# Replacing residues at an antibody interface with a cupin domain

The target was a cupin domain protein from Peptococcaceae. Its binding site combined a histidine-containing loop, a neighboring patch of asparagine and isoleucine, a short helix with the loops flanking it, and a stretch near the amino terminus.

Target sequence: MIRLIRYIDDIPPAIKSEARTSRLVLSGSDVRCTVLVTDLGANGGRNSLHGHTVDEIIHIVTGKGYAKVGNETVNIKDGSVLYVKANVIHQQVNEASEPMRMFCVFVPSLSDSELATIFTTHHENEGGNK

The binder was an antibody Fv, with its heavy and light chains each numbered sequentially rather than by an antibody convention.

Starting design: VH: QVQLVQSGAEVKKPGSSVKVSCKASGYTFFISAHHWVRQAPGQGLEWMGVIIPLQIYIDYNQRFKGRVTITADESTSTAYMELSSLRSEDTAVYYCARGDLKRDIIDYWGQGTLVTVSS VL: DIVMTQTPLSLSVTPGQPASISCRSSRSIQLYFGFTLLHWYLQKPGQSPQLLIYKVSNRFIGVPDRFSGSGSGTDFTLKISRVEAEDVGVYYCSQEYLLQVTFGQGTKLEIK

Computed backbone of the complex, before any changes:
Amino acid sequence: MIRLIRYIDDIPPAIKSEARTSRLVLSGSDVRCTVLVTDLGANGGRNSLHGHTVDEIIHIVTGKGYAKVGNETVNIKDGSVLYVKANVIHQQVNEASEPMRMFCVFVPSLSDSELATIFTTHHENEGGNK
Amino acid sequence: QVQLVQSGAEVKKPGSSVKVSCKASGYTFFISAHHWVRQAPGQGLEWMGVIIPLQIYIDYNQRFKGRVTITADESTSTAYMELSSLRSEDTAVYYCARGDLKRDIIDYWGQGTLVTVSS
Amino acid sequence: DIVMTQTPLSLSVTPGQPASISCRSSRSIQLYFGFTLLHWYLQKPGQSPQLLIYKVSNRFIGVPDRFSGSGSGTDFTLKISRVEAEDVGVYYCSQEYLLQVTFGQGTKLEIK
């Protein structure tokens, strides 16, 4: 049986700015996880510091920079995999001259309220920082 | 035994400020949303804003932006709403309410705090 | 700006008879993350609002099964199959969109 295959770049962004573009790849009440693809802009593009009530696995597809996870700061680059436990405040920062692509899996699925927080422009504190 | 206990009624003069507290117990304050809603006498419910400590998120109803400040003190599990430059039309009962982020609901409300603005 | 419109704004019901309250949103929004955060509250005289129905059709704990919710798109309905004296109060629908909350005007239910 052939699975449906999608190209990430064909998925319309749920949010798009200079600092961050996020695409909702997999969601719904009948799936066990939420999948996002987030691109952080070059030269300081970043997520806000934030947390969520579920675990997150983050694969750095391309990029170079650092992540804050709780009280720790770690370097991240192409191929890095982060595991962020529920309720832990975290942030990723792209220091590369090219966009950082993050493939993000939330387990279990995010609620609609938490998804809304991720996709609202009211949470864009970084405003394209350099 | 979720409880939201608000501070007592206040009588204020126009132009002053009021700060209402909401002490939470029976649930984890940090991972919850903390909403504020008011109700003028004989009127419906009007959402004022929310603070979500876990998400480092605060937002307000645009009608109150500039006059309302919502804060949280995690060490005491207490949310606060401050409304400044009070007018007579701000006379209302002010409620806090808990949002459960996992279930997408606002499920428990405080007892309400009457704020009367009169000269 | 989402406006929630309730109809009727007031109704008088003979005990034991059904009641129906409509809530309409000003627009249908299909979001990548869902939009069915439509809830119903009852505010009994002199009390704080209490949650009855969440996410269109789910009864909150302790809510009698004579209360039911339904709807989709822009149109939502709360039904009381058999009104009791304790059901007196003002009913509010609400919608949450991007963490912004909007209430309907309220529907006052009275016993006649």
């Amino acid at each position: 049986m052939i699975r449906l295959i999608r190209y990430i770049d064909d998925i319309p962004p749920a949010i798009k700015s200079e600092a961050r573009t996020s695409r909702l790849v997999l969601s719904g009440s009948d799936v066990r996880c939420t999948v996002l693809v987030t691109d952080l802009g070059a030269n300081g593009g970043r997520n806000s510091l934030h947390g969520h009530t579920v675990d997150e696995i983050i694969h750095i597809v391309t990029g170079k920079g650092y992540a804050k996870v709780g009280n720790e700061t770690v370097n991240i680059k192409d191929g890095s995999v982060l595991y962020v436990k529920a309720n832990v405040i975290h942030q990723q920062v792209n220091e590369a001259s090219e966009p950082m692509r993050m493939f993000c899996v939330f387990v279990p699925s995010l609620s609609d309220s938490e998804l809304a927080t991720i996709f609202t422009t009211h949470h864009e504190n970084e405003g394209g920082n350099k | 035994q979720v409880q939201l206990v608000q501070s007592g009624a206040e009588v204020k003069k126009p132009g002053s400020s009021v700060k209402v507290s909401c002490k939470a117990s029976g649930y984890t304050f940090f991972i919850s949303a903390h909403h504020w809603v008011r109700q003028a006498p004989g009127q419906g419910l009007e959402w004022m804003g929310v603070i979500i400590p876990l998400q480092i998120y605060i937002d307000y109803n645009q009608r109150f932006k500039g006059r309302v400040t919502i804060t949280a003190d995690e060490s005491t599990s207490t949310a606060y709403m401050e409304l400044s430059s009070l007018r007579s039309e701000d006379t209302a009962v002010y409620y806090c309410a808990r949002g459960d982020l996992k279930r997408d609901i606002i499920d428990y409300w405080g007892q309400g705090t009457l704020v009367t603005v009169s000269s | 700006d989402i406006v929630m419109t309730q109809t009727p704004l007031s109704l008088s019901v003979t005990p034991g008879q059904p009641a129906s309250i409509s809530c309409r949103s000003s627009r249908s929004i299909q979001l990548y993350f869902g939009f069915t955060l439509l809830h119903w509250y009852l505010q009994k005289p002199g009390q704080s609002p209490q949650l009855l129905i969440y996410k269109v059709s789910n009864r909150f704990i302790g809510v009698p099964d004579r209360f039911s919710g339904s709807g989709s798109g822009t149109d939502f309905t709360l039904k009381i199959s058999r009104v009791e004296a304790e059901d007196v109060g003002v009913y509010y629908c609400s919608q949450e969109y991007l963490l912004q909350v909007t209430f309907g005007q309220g529907t006052k239910l009275e016993i006649k």

All structures and binding effects described here were computed, not measured, and may be mistaken. Each mutant was built from, and compared with, the best design up to that point, called the incumbent.

## Heavy I31->V

The heavy I31->V mutant was predicted to bind about as well as the incumbent. In CDR-H1, isoleucine had rested against target N87, and valine, shorter by a carbon, still reached it. The extra carbon apparently contributed little. The starting design remained the incumbent.

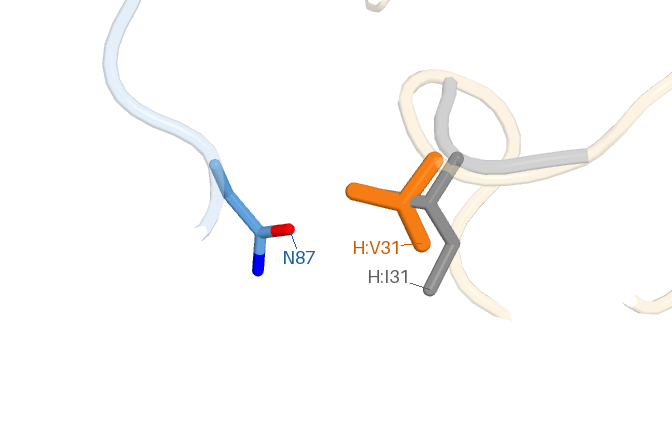
Heavy I31->V beside target N87, with the old side chain in gray, the new one in orange and target residues in blue. Only one of the repeated predictions is pictured each time, with dashes for its possible hydrogen bonds; only those that persist from model to model count as bonds in the text.

## Heavy K102->R

Within the binder, heavy K102->R increased the predicted affinity. The CDR-H3 lysine had lain against target T53 and hydrogen-bonded to its backbone. Arginine still packed and hydrogen-bonded there, but also bonded to the backbone of target S109 and formed a salt bridge with target E114.

Arginine's broad guanidinium group can donate hydrogen bonds in several directions, which probably let it engage both the loop and the acidic helix. The mutant became the incumbent despite losing some contacts elsewhere.

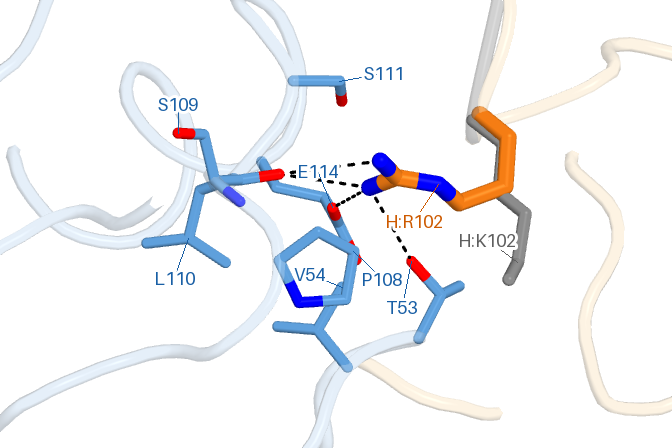
Heavy K102->R with target residues including T53, S109 and E114.

## Heavy Q55->S

Following heavy Q55->S, the computed affinity was roughly maintained. The CDR-H2 glutamine had both touched and hydrogen-bonded to target T117, whereas serine kept only the packing. Elsewhere, heavy I56 reached target H50 and light E96 bonded to target S113, perhaps offsetting the loss. The incumbent was retained.

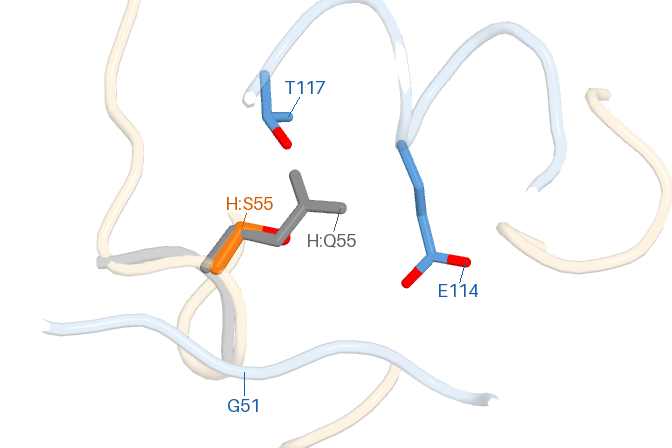
Heavy Q55->S with target G51, E114 and T117.

## Light F33->Q

The light F33->Q replacement enhanced predicted binding. In the incumbent, this CDR-L1 phenylalanine had lain among target S27, G28, L110, S111, D112 and L115, with its backbone bonded to D112. Glutamine kept that bond and the packing against D112 and L115. It added hydrogen bonds to target T34 and the backbones of target G28 and L110, while its own main chain paired with that of target S29.

The likely lesson was that this recess offered polar groups that a phenyl ring could cover but an amide could satisfy. The mutant became the incumbent.

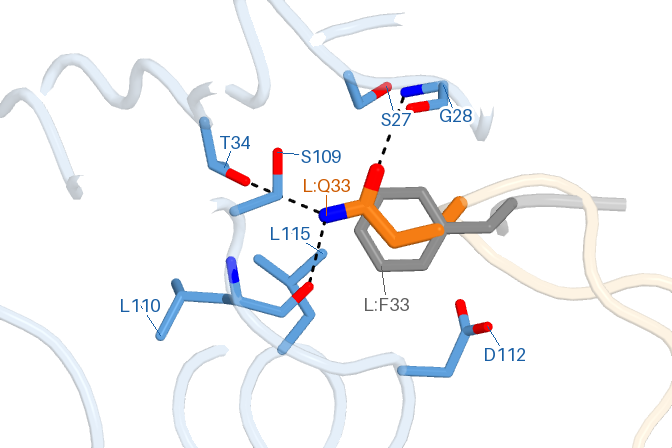
Light F33->Q among target residues including G28, T34, L110 and D112.

## Heavy Q55->E and heavy I56->G

Given heavy Q55->E and I56->G, the mutant was expected to fall far short of the incumbent. Q55 had contacted target E114 and T117, while I56 had packed against target L49, I89 and N125. The mutant could not be placed reliably on the target, so its contacts were unknown.

Glutamate may have been repelled by target E114, and glycine may have removed hydrophobic support and loosened CDR-H2. These effects could not be separated, and both replacements were discarded.

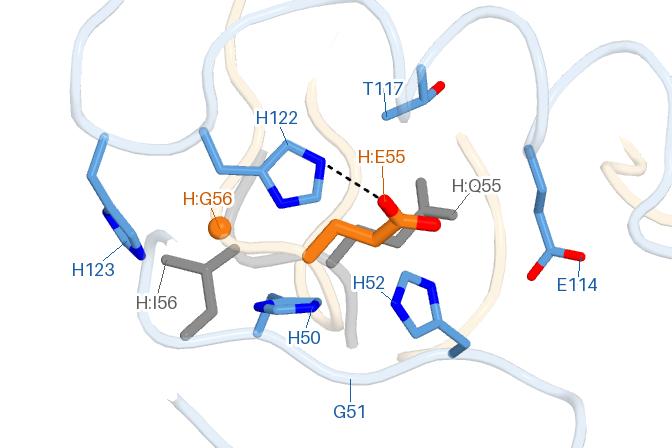
Heavy Q55->E and I56->G with target residues including H50, G51, E114 and T117.

## Light L31->D

The light L31->D mutant was predicted to bind less tightly than the incumbent. The CDR-L1 leucine had rested against target D112, and aspartate put a negative charge next to that carboxylate. Repulsion was the simplest explanation, and leucine was kept.

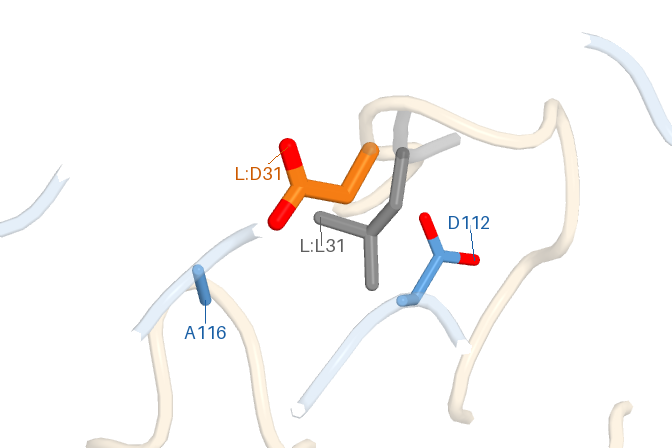
Light L31->D with target D112 and A116.

## Heavy I31->N and heavy Q55->S

Together, heavy I31->N and Q55->S raised the predicted affinity. Asparagine at heavy 31 exchanged simple packing against target N87 for a hydrogen bond, a natural pairing of amides. Serine at heavy 55 still touched target T117, but gave up glutamine's hydrogen bond to it and the contact with target E114. Light E96 and L98 also gained contacts with the target helix.

Serine alone had made little difference, which pointed toward asparagine. That comparison, however, preceded light F33->Q, and asparagine was never tried alone, so the gain belonged to the pair. Both were carried into the new incumbent.

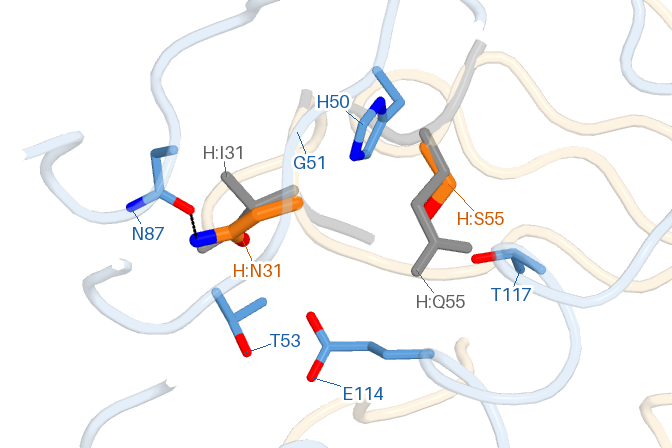
Heavy I31->N and Q55->S with target residues including N87, E114 and T117.

## Light Y32->F

With light Y32->F, modelled affinity stayed close to the incumbent's. The CDR-L1 tyrosine had packed against target L24, L115 and F119, with its backbone bonded to target S27 and D112. Phenylalanine preserved all of this and also touched target A116. The ring thus seemed to suit this hydrophobic patch with or without a hydroxyl. Tyrosine stayed in place.

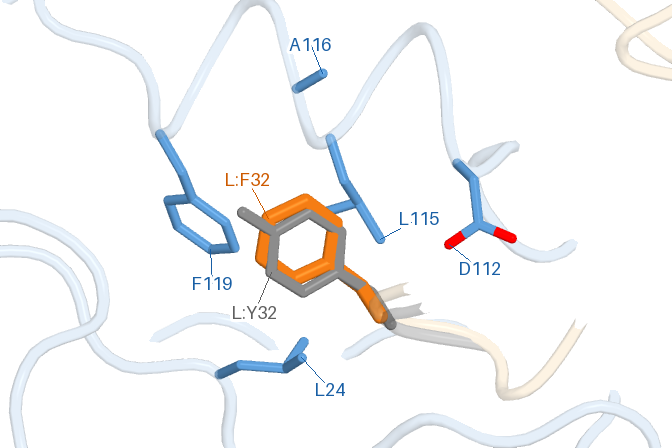
Light Y32->F with target L24, D112, L115, A116 and F119.

## Heavy L54->F and light G34->N

Combining heavy L54->F with light G34->N severely impaired predicted binding. The CDR-H2 leucine had fitted against target G51, H52, T53 and N87, its main chain hydrogen-bonded to that of G51. Phenylalanine kept the loop contacts but lost N87. Heavy I56 also left target H50 and I89, and heavy R102 lost its bond to target T53. In CDR-L1, glycine had only grazed target D112, and asparagine made no consistent contact.

The larger ring may have displaced its neighbors, or the light-chain loop may have needed glycine's conformational freedom. Neither replacement was kept.

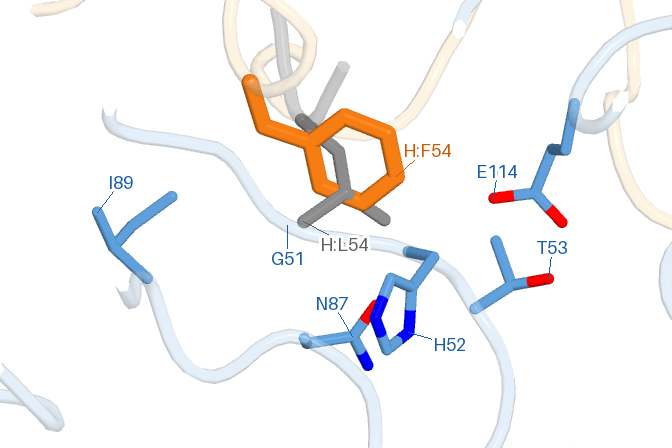
Heavy L54->F with target residues including G51, H52, T53 and N87.

## Heavy L54->D and light F35->I

The mutant bearing heavy L54->D and light F35->I was expected to bind far more weakly than the incumbent. No dependable binding arrangement emerged. Aspartate put a charge, costly to strip of water, where leucine had packed against the target loop, while isoleucine removed a CDR-L1 ring that had lain on target S29. Either could have contributed, and the incumbent stood.

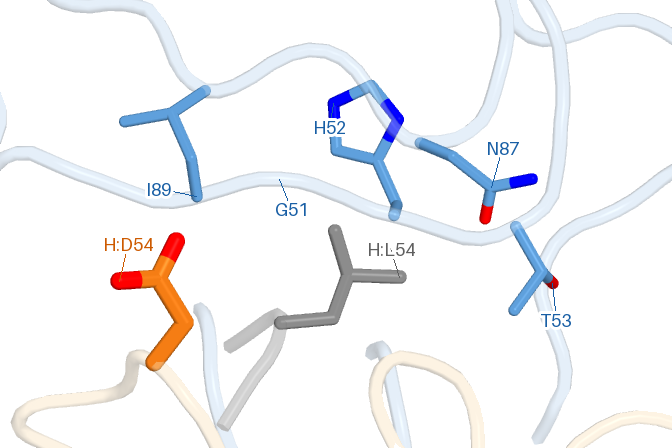
Heavy L54->D, laid onto the earlier design's pose, with target G51, H52, T53, N87 and I89.

## Heavy L54->E and light G34->H

The heavy L54->E, light G34->H mutant was predicted to bind far less tightly than the incumbent, and its position on the target was again uncertain. Glutamate brought charge to leucine's site, and histidine added bulk where glycine had skirted target D112.

Every mutant at heavy 54 had now fared badly, suggesting that leucine's shape and nonpolar character both mattered. Each had also carried a light-chain replacement, however, so this remained an inference. The incumbent was unchanged.

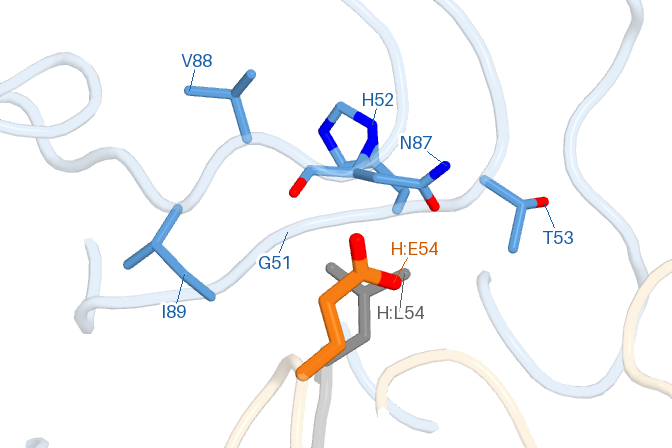
Heavy L54->E, laid onto the earlier design's pose, with target residues including G51, H52, T53 and N87.

## Light L31->F

The light L31->F replacement did not appreciably alter predicted affinity. Phenylalanine made only glancing contact with target D112, while heavy D104 and light Y32 gained packing against it. Since leucine's contact could be weakened at little cost, the earlier aspartate had probably suffered mainly from its charge. Leucine was retained.

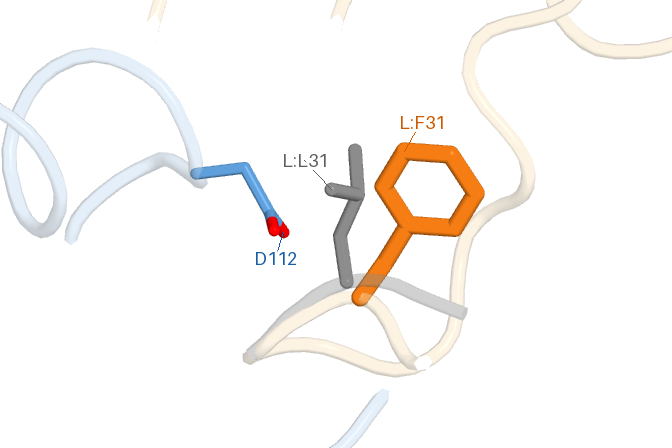
Light L31->F beside target D112.

## Light Y32->D and light L99->G

After light Y32->D and L99->G, computed affinity decreased sharply. Aspartate lost the ring's packing against target L24, L115 and F119 along with the backbone bonds, and merely brushed target S27. In CDR-L3, leucine had packed against target S113 and A116, whereas glycine scarcely reached A116. Light Q33 also lost its bonds to target G28, T34 and L110.

The ring may have helped position the adjacent glutamine, although the damage could not be divided between the replacements. Both were rejected.

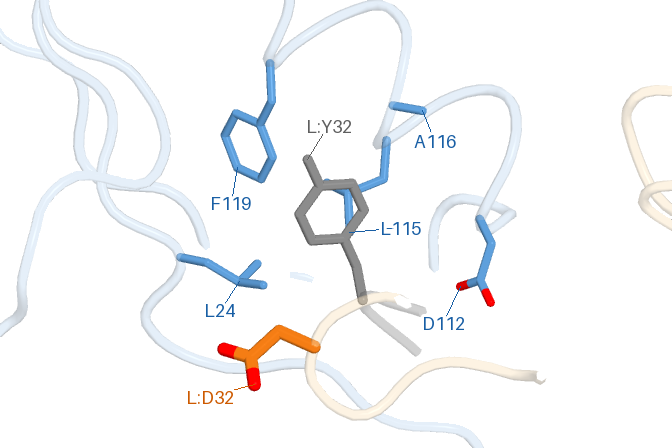
Light Y32->D with target L24, D112, L115, A116 and F119.

## Heavy L101->H

Changing heavy L101->H impaired predicted binding. The CDR-H3 leucine had packed against target T53, with its backbone bonded to target S111. Histidine kept that bond but left T53 for the helix, touching target S113 and E114 and hydrogen-bonding to S113. Meanwhile, heavy R102 lost its bond to T53, and light E96 and L98 lost their helix contacts. The new interactions apparently did not repay these losses, so leucine remained.

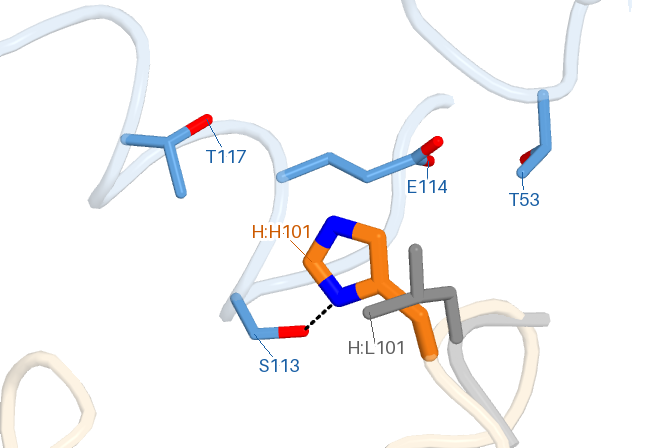
Heavy L101->H with target T53, S113, E114 and T117.

## Heavy L101->D

Given heavy L101->D, the mutant was expected to fall well below the incumbent in binding. Aspartate hardly reached target T53 and lacked the backbone bond to target S111. Heavy R102 and R103 made new backbone bonds, but R102 no longer packed on T53 and heavy D104 lost its bond to S111.

Both replacements at heavy 101 had weakened contact with T53, suggesting that leucine helped seat CDR-H3 there. A negative charge near the acidic helix may have added to the cost. The incumbent was kept.

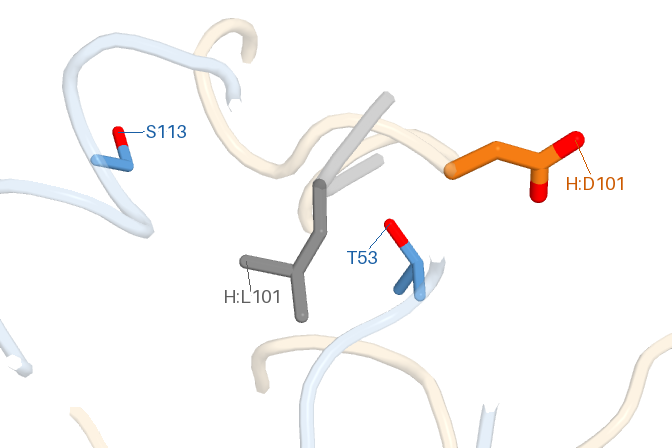
Heavy L101->D with target T53 and S113.

## The resulting design

The best design carried heavy I31->N, Q55->S and K102->R together with light F33->Q. It was predicted to bind far better than the starting design, and its interface was modelled with confidence.

Final design: VH: QVQLVQSGAEVKKPGSSVKVSCKASGYTFFNSAHHWVRQAPGQGLEWMGVIIPLSIYIDYNQRFKGRVTITADESTSTAYMELSSLRSEDTAVYYCARGDLRRDIIDYWGQGTLVTVSS VL: DIVMTQTPLSLSVTPGQPASISCRSSRSIQLYQGFTLLHWYLQKPGQSPQLLIYKVSNRFIGVPDRFSGSGSGTDFTLKISRVEAEDVGVYYCSQEYLLQVTFGQGTKLEIK

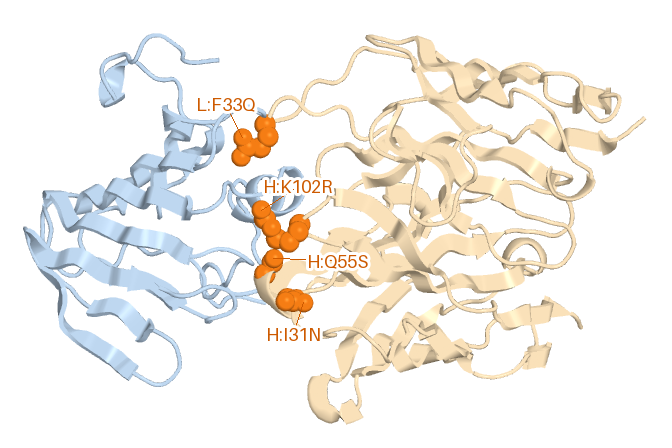
The final complex, with the target in pale blue, the binder in pale orange and side chains that differ from the start as orange spheres.

## What this target wants from a binder

The predictions favored polar side chains able to reach several partners. Arginine at heavy 102 linked target T53, S109 and E114, and glutamine at light 33 bonded to target G28, T34 and L110. Asparagine at heavy 31, facing target N87, was favored in combination with serine at heavy 55. Heavy D104 and light E96 supplied further hydrogen bonds around target S113, though neither was varied.

Nonpolar packing supported this network. The models favored leucine at heavy 101 against target T53 and accepted either tyrosine or phenylalanine at light 32 against target L24, L115 and F119. Paired replacements suggested, less directly, keeping heavy L54 and I56 and light G34, F35 and L99.

The predictions disfavored new acidic residues near target D112 and E114, most clearly at light 31 and heavy 101. They also argued against trading packed hydrophobic side chains for glycine or a charge, and against gaining a hydrogen bond at the expense of neighboring contacts.